The target is a bacterial 3-dehydroquinate dehydratase. Its site consists of a β-strand, the helices beside it and a connecting loop, a surface rich in arginine and lysine with several nonpolar side chains among them.

Target sequence: MNLLIIQGPNLNLLGKKSSQAGECITLDKINKALRLLVRNQNINLKFLQTHKIERVITSLQRNRNWADGILIAPMAWAKFEYVLKETLQLIKLPVVEIFFNEVFFMGTRKKDSMLTETCIDSIEGLPEEVFTDGINRLIHHIQKSV

Starting design, a minibinder of 67 residues: GVDLDALFDEAAAAPSGQAVIPVRDDDTSFLQLGRLAPEREAETDYDFENTFNGADGEIILSAYRRQ

The predicted pose of the binder on its target:
Amino acid sequence: MNLLIIQGPNLNLLGKKSSQAGECITLDKINKALRLLVRNQNINLKFLQTHKIERVITSLQRNRNWADGILIAPMAWAKFEYVLKETLQLIKLPVVEIFFNEVFFMGTRKKDSMLTETCIDSIEGLPEEVFTDGINRLIHHIQKSV
Amino acid sequence: GVDLDALFDEAAAAPSGQAVIPVRDDDTSFLQLGRLAPEREAETDYDFENTFNGADGEIILSAYRRQ
């Protein structure tokens, strides 16, 4: 099972955002938690964090035959990047989208996402929880479809 | 430690466009991949991606030539 993990703009600054709220959540800690979750399983994770939408579109197209599913934290792209929506529709892979709420809010709220109709699930919550819940929902969906 | 600059160069030069990083998920040297990839991408016509293999805990660095 091969999963593409797309992490949108400013997510690399989650550590600064969380420290302003008195927390110690970073993107590196989240990525480590995802790697640990799949460790000793036949599951491969490919990570891309970028502020350049063209890199994401290229990566989605390049990996469309390798990936069995996509976990995406689209950040601000979920509100404005129609090309991202169209690309996800064209590749027809299972997609779970995630958003942050409360003191960790960054980018787009779940309710404002134009991507939701292209996704099998849409989750909003605390950063580590939504990444973990999102990847588990994606894995479960893919395993059920076999 | 792992020489990450050499690995980026190896991946870009390889016919497959890939280098297997013999780095485990408990090795802190691979935490630099996200910091070094943008510098390498700015100097070259390559995009870099990394893949974690859950079964064995290895990382594969891939280099893709931009069109």
């Amino acid at each position: 099972m091969n999963l593409l993990i797309i992490q949108g703009p400013n997510l690399n600054l989650l550590g600064k955002k969380s420290s302003q709220a008195g927390e110690c959540i970073t993107l590196d800690k989240i990525n480590k938690a995802l790697r640990l979750l799949v460790r000793n399983q036949n599951i491969n994770l490919k990570f891309l964090q970028t502020h350049k939408i063209e890199r994401v579109i290229t990566s989605l197209q390049r990996n469309r035959n390798w990936a069995d599913g996509i976990l995406i934290a689209p950040m601000a792209w979920a509100k404005f990047e129609y090309v991202l929506k169209e690309t996800l529709q064209l590749i027809k892979l299972p997609v779970v989208e995630i958003f942050f709420n409360e003191v960790f809010f960054m980018g787009t709220r779940k309710k404002d996402s134009m991507l939701t109709e292209t996704c099998i699930d849409s989750i909003e919550g605390l950063p580590e929880e939504v990444f973990t819940d999102g990847i588990n929902r994606l894995i479960h969906h893919i395993q059920k479809s076999v | 430690g792992v020489d990450l600059d050499a690995l980026f160069d190896e991946a870009a030069a390889a016919p497959s466009g890939q280098a297997v990083i013999p780095v485990r998920d408990d090795d802190t040297s691979f935490l630099q991949l996200g910091r070094l990839a943008p510098e390498r991408e700015a100097e070259t016509d390559y995009d870099f991606e990394n893949t974690f293999n859950g079964a064995d805990g290895e990382i594969i660095l891939s280099a893709y030539r931009r069109q």

Every structure and binding outcome described here is computed, not measured. In the starting model, the binder's second strand pairs with the target's backbone at Leu45 and Phe47, and the loop that follows hydrogen-bonds to the target's loop around Arg39. All changes are in the binder, and each variant is built on and compared with the incumbent, the best design so far.

## Variant 1: Asn50Val

Asn50, in the second strand, makes a backbone hydrogen bond with target Phe47. With valine, predicted binding is far weaker, and no reliable complex emerges. Valine can make the same backbone bond, so that contact does not explain the loss.

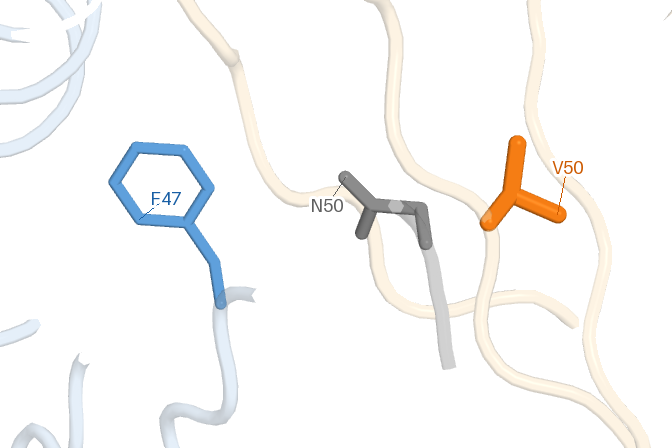
Asn50Val laid onto the incumbent's pose beside target Phe47, with the old side chain gray, the new one orange and target residues blue. Only one of the repeated predictions is pictured each time, with dashes for its possible hydrogen bonds; some don't hold up in repeat predictions, and the text doesn't count them.

## Variant 2: Asp47Glu

Asp47, on the same strand, lies against target Arg55 in a salt bridge. Glutamate is predicted to impair binding severely, leaving the binder's placement uncertain. Since the charge is preserved, side-chain length probably matters here.

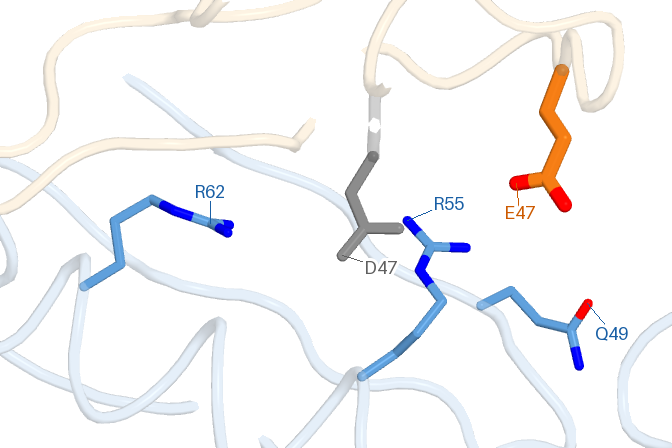
Asp47Glu laid onto the incumbent's pose near target Gln49, Arg55 and Arg62.

## Variant 3: Arg24Ala/Thr51Phe

The binder's loop residue Arg24 has no lasting target contact, while its strand residue Thr51 rests on target Trp66. The variant comes out far behind in the prediction, without a dependable binding mode. A phenyl ring may fit poorly at position 51, but the two effects cannot be separated.

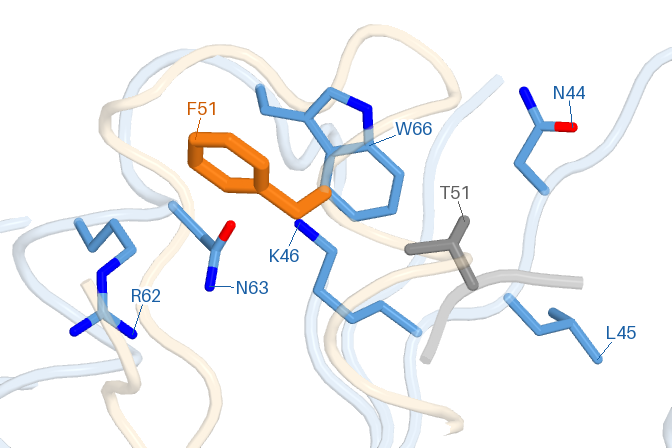
Thr51Phe laid onto the incumbent's pose near target Lys46, Arg62 and Trp66.

## Variant 4: Thr51Ser/Tyr64Phe

This pair removes a methyl from Thr51, beside target Trp66, and a hydroxyl from third-strand Tyr64, which lies against target Arg62. Predicted binding is much weaker, and the model settles on no clear arrangement. Either small group could matter.

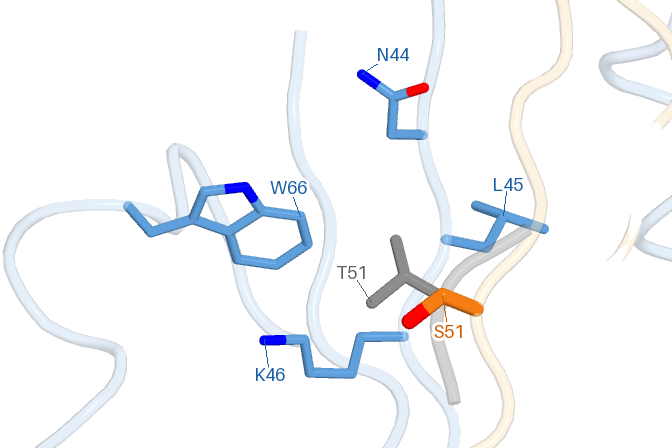
Thr51Ser with target Asn44, Leu45, Lys46 and Trp66.

## Variant 5: Glu49Asn/Gly54Tyr

Glu49, on the pairing strand, forms salt bridges with target Lys46 and Arg62 and hydrogen bonds with Ser59 and Asn63. The binder's loop residue Gly54 bonds through its backbone to target Arg39, Asn40 and Ile43. The variant is far inferior by the score and cannot be placed reliably. Lost charge, a loop that needs glycine's flexibility, or both may be responsible.

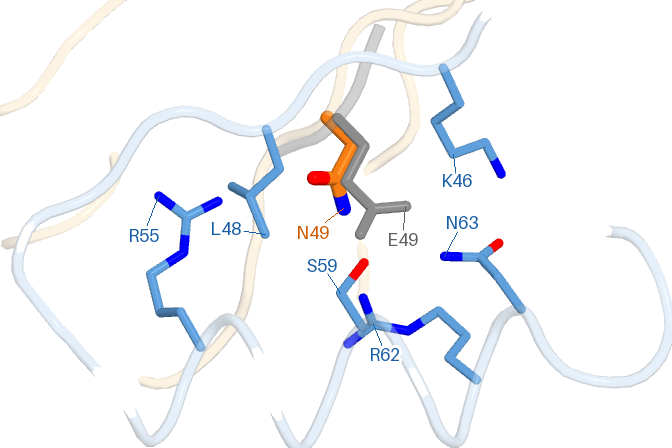
Glu49Asn laid onto the incumbent's pose among target Lys46, Ser59, Arg62 and Asn63.

## Variant 6: Phe52Ala

Strand residue Phe52 sets its ring against target Arg35 and Val38 while its backbone pairs with Leu45. The alanine variant is predicted to bind far more weakly and yields no trustworthy complex. The ring probably supplies buried surface that steadies the pairing.

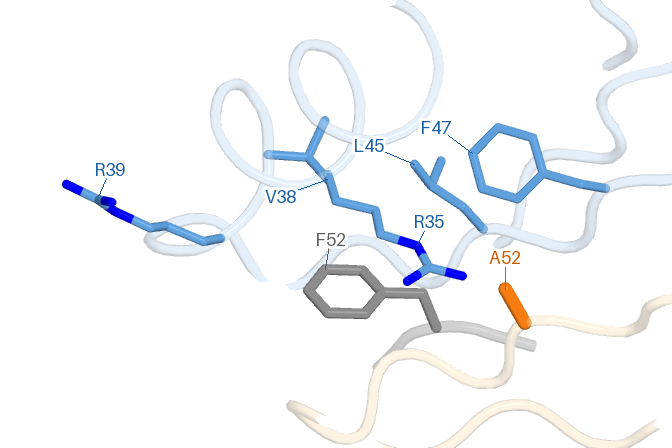
Phe52Ala with target Arg35, Val38, Arg39 and Leu45.

## Variant 7: Arg24Asn/Glu41Lys

Arg24 has no steady partner on the target, whereas Glu41, in the second helix, forms a salt bridge with target Arg55. Predicted binding is about the same, and the incumbent stays. Neither new residue holds a target contact, suggesting that this bridge is dispensable.

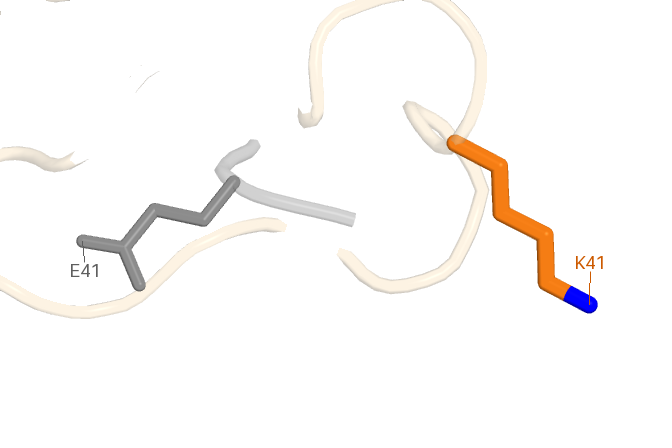
Glu41Lys, with the old binder laid onto the new pose and no target residue near enough to draw.

## Variant 8: Thr51Trp

Thr51, the neighbor of target Trp66, now changes alone. Tryptophan is predicted to impair binding greatly, and no convincing complex results. The indole may be too bulky for this strand position, as phenylalanine may have been.

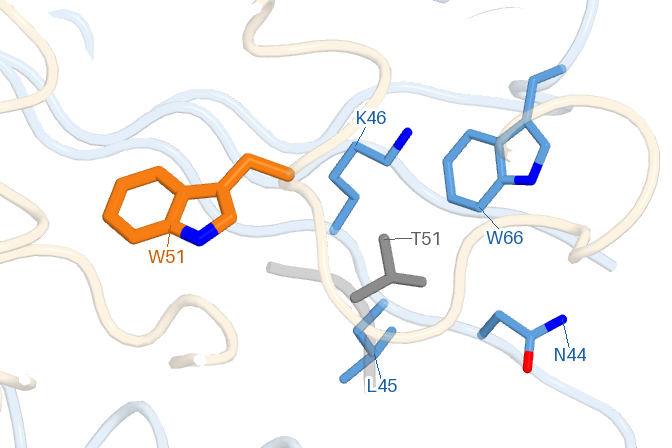
Thr51Trp laid onto the incumbent's pose near target Lys46 and Trp66.

## Variant 9: Phe30Asp

Phe30, in the second helix, only grazes target Arg35. The variant comes out level in the prediction and is not retained. Aspartate finds no steady partner, so apparently little is lost or gained.

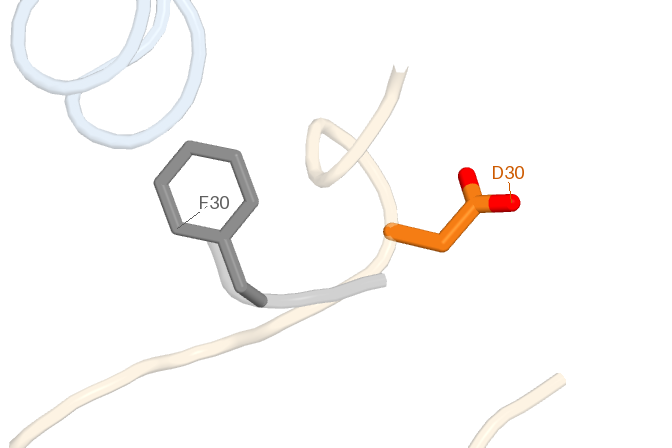
Phe30Asp, with the old binder laid onto the new pose and no target residue within drawing range.

## Variant 10: Leu31Glu

Leu31, next along the helix, makes no persistent target contact. With glutamate, predicted binding is far stronger, and this variant becomes the incumbent. Glu31 forms a salt bridge with target Arg35, although it also touches the like-charged target Asp28.

Elsewhere, binder Phe30 meets target Phe47, the binder's own Arg35 pairs with target Asp28, and binder Glu49 adds a bridge to target Arg55. Binder Asp56 loses its backbone bond to target Arg39. The new acid probably secures the helix against the target, letting its neighbors engage.

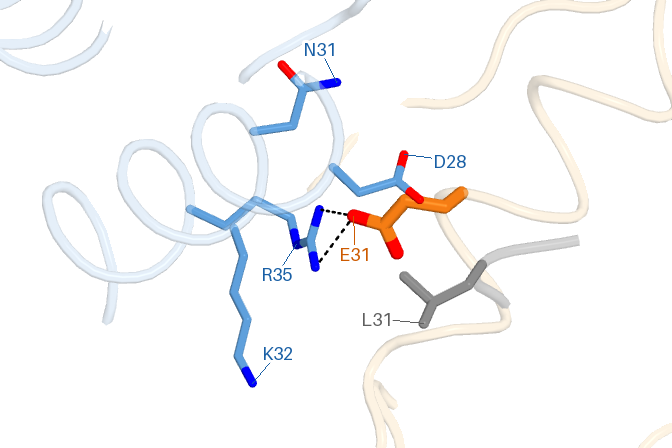
Leu31Glu with target Asp28, Asn31, Lys32 and Arg35.

## Variant 11: Phe30Leu/Glu31Ala

In the incumbent, Phe30 lies against target Arg35 and Phe47, and Glu31 bridges to that same arginine. Replacing both gives weaker predicted binding. The new side chains merely brush the target, and binder Gly54 and Ala55 lose backbone bonds to target Arg39. The missing carboxylate is a plausible cause, though its effect is not isolated.

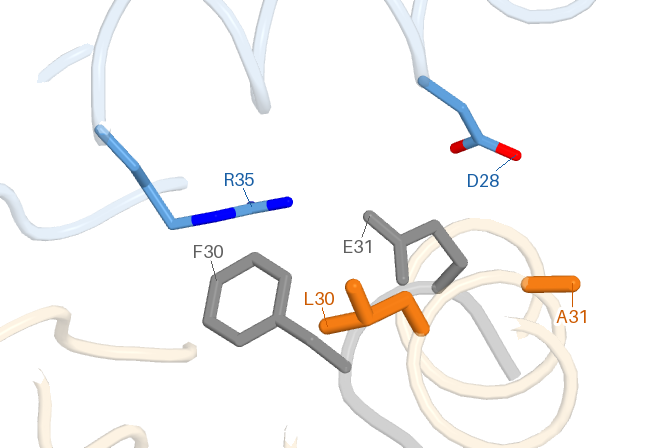
Phe30Leu/Glu31Ala near target Asp28 and Arg35, with the old binder laid onto the new pose.

## Variant 12: Glu31Asp

This change shortens the acid that touches target Asp28 and bridges to target Arg35. Predicted binding is essentially unchanged, so Glu31 stays. Aspartate keeps both contacts, suggesting that charge matters more than length here, in contrast to position 47.

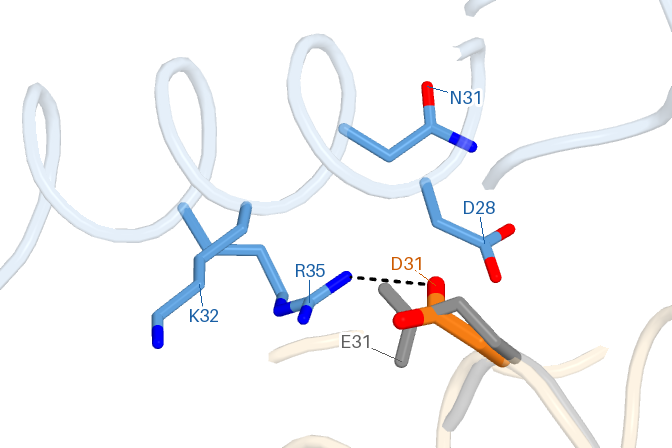
Glu31Asp with target Asp28, Asn31, Lys32 and Arg35.

## Variant 13: Phe52Thr

Phe52 now rests against target Arg35, Val38 and Arg39. Threonine comes out far behind in the prediction, with no well-defined complex. A small polar group presumably cannot replace the ring, even with Glu31 present.

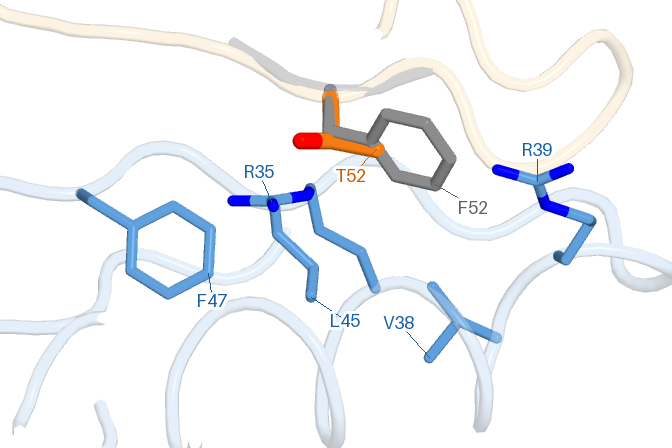
Phe52Thr with target Arg35, Val38, Arg39 and Leu45.

## Variant 14: Thr51Val/Phe52Val

Thr51 touches target Lys46 and Trp66, while Phe52 covers the patch around target Val38. The double valine is predicted to bind more weakly. Val51 keeps threonine's contacts, and Val52 touches target Arg35 and Leu45 but misses Val38 and Arg39. Backbone bonds from binder Asn50 to target Phe47 and from binder Gly54 to target Arg39 also disappear. Reduced bulk at position 52 would fit the earlier results, although Val51 may contribute.

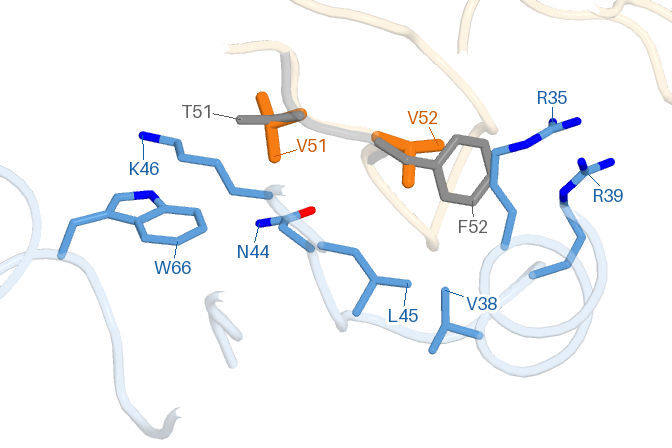
Thr51Val/Phe52Val with target Arg35, Val38, Leu45, Lys46 and Trp66.

## Variant 15: Phe30Leu/Asn50Val

Phe30 contacts target Arg35 and Phe47, and Asn50 pairs with the latter's backbone. Together the changes are predicted to improve binding, and both enter the incumbent. Leu30 rests on target Phe47, and Val50 preserves the backbone bond. Binder Asp25 engages target Leu36 and Arg39, and the backbone of binder Asp27 bonds to target Arg35. The binder gives up its Thr51 packing and the bond from Gly54 to target Arg39.

The two aliphatic groups may suit the surroundings of target Phe47, but neither can be credited alone. Both appeared in inferior variants lacking Glu31, so their value probably depends on context.

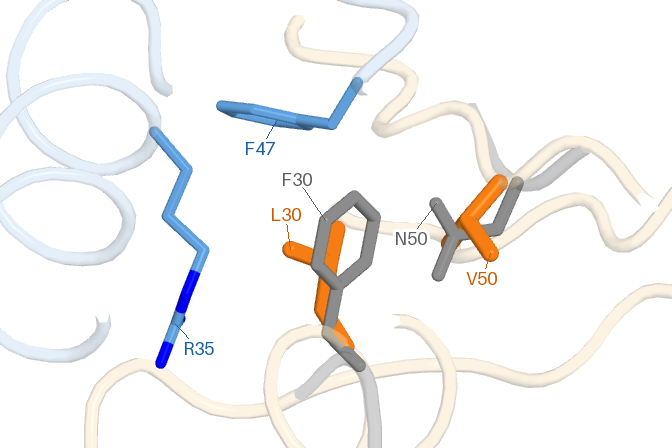
Phe30Leu/Asn50Val with target Arg35 and Phe47.

## Variant 16: Phe48Gln

Strand residue Phe48 contacts target Arg55 through a backbone hydrogen bond. The glutamine variant is far inferior by the score. That bond survives, but binder Asp25, Asp27 and Leu30 lose contacts with target Leu36, Arg35 and Phe47, respectively. Such scattered losses suggest that the ring supports the binder's own fold.

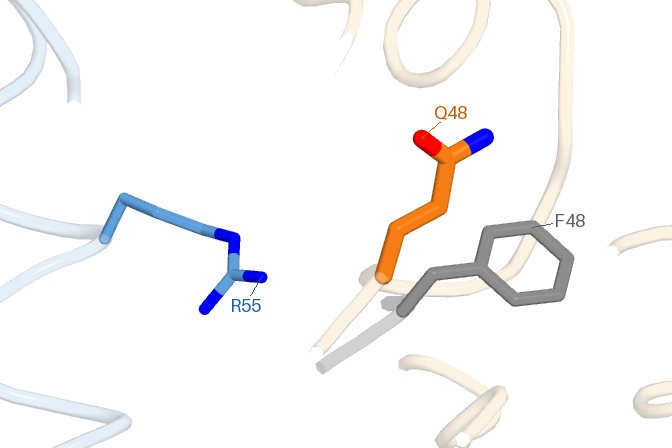
Phe48Gln with target Arg55.

## Variant 17: Gly34Val

Gly34, in the second helix, has no regular contact with the target. The valine variant is predicted to bind more tightly and becomes the incumbent. Val34 reaches target Phe47, and binder Glu31 and Glu41 settle against target Arg35 and Arg55, respectively, while binder Asp47 loses its packing against target Arg62. Valine likely fills space beside the aromatic ring that glycine leaves empty.

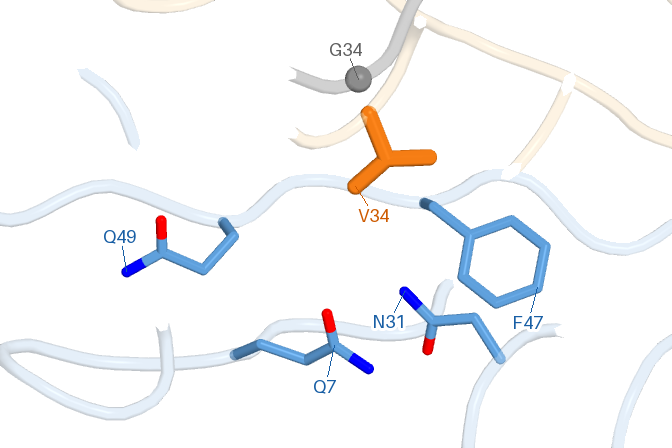
Gly34Val with target Gln7, Asn31, Phe47 and Gln49.

## Variant 18: Val50Tyr

Val50 pairs through its backbone with target Phe47. Tyrosine makes predicted binding far weaker. The pairing persists and binder Glu31 gains a hydrogen bond to the backbone of target Lys32, but binder Asp25, Leu30 and Glu31 each lose a contact with target Arg35. The large ring may displace the binder's helix.

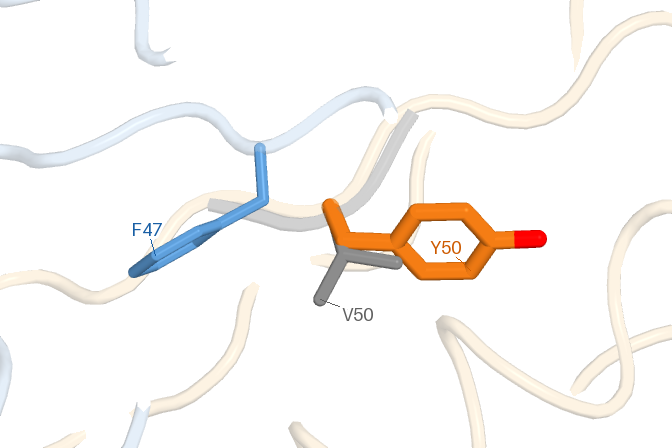
Val50Tyr with target Phe47.

## What the target favors

The best design is variant 17, which carries Phe30Leu/Leu31Glu/Gly34Val/Asn50Val. It comes out far ahead of the start in the prediction, with a confidently modelled interface.

Final sequence: GVDLDALFDEAAAAPSGQAVIPVRDDDTSLEQLVRLAPEREAETDYDFEVTFNGADGEIILSAYRRQ

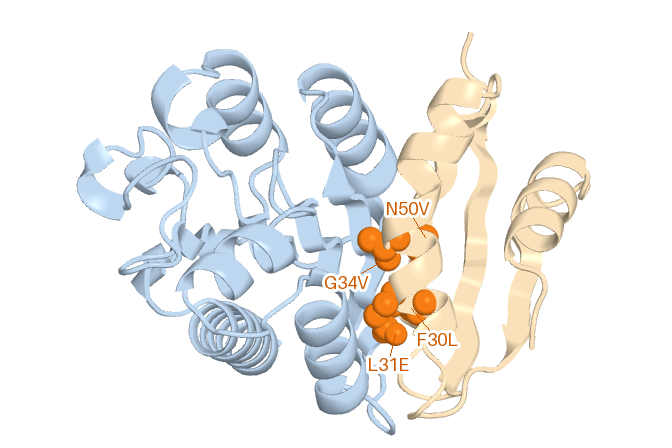
The final complex, with the target pale blue, the binder pale orange and side chains that differ from the start as orange spheres.

The predictions favor a binder strand paired with the target's Leu45 and Phe47, with a large nonpolar residue, Phe52, against target Arg35, Val38 and Arg39. On that strand, the short acid Asp47 faces target Arg55, and Glu49 reaches target Lys46, Arg55 and Arg62. The binder's helix does best with an acid of either length at position 31 to meet target Arg35, and with valine at 34 against target Phe47. With that acid present, binder Leu30 and Val50 are favored as a pair, while the salt bridge from Glu41 appears optional.

The predictions argue against shrinking binder Phe52, lengthening Asp47, exchanging Phe48 for a polar residue such as glutamine, and placing large aromatic groups at 50 or 51. Binder Glu49, Gly54 and Tyr64 are also best retained, although each was changed only in combination.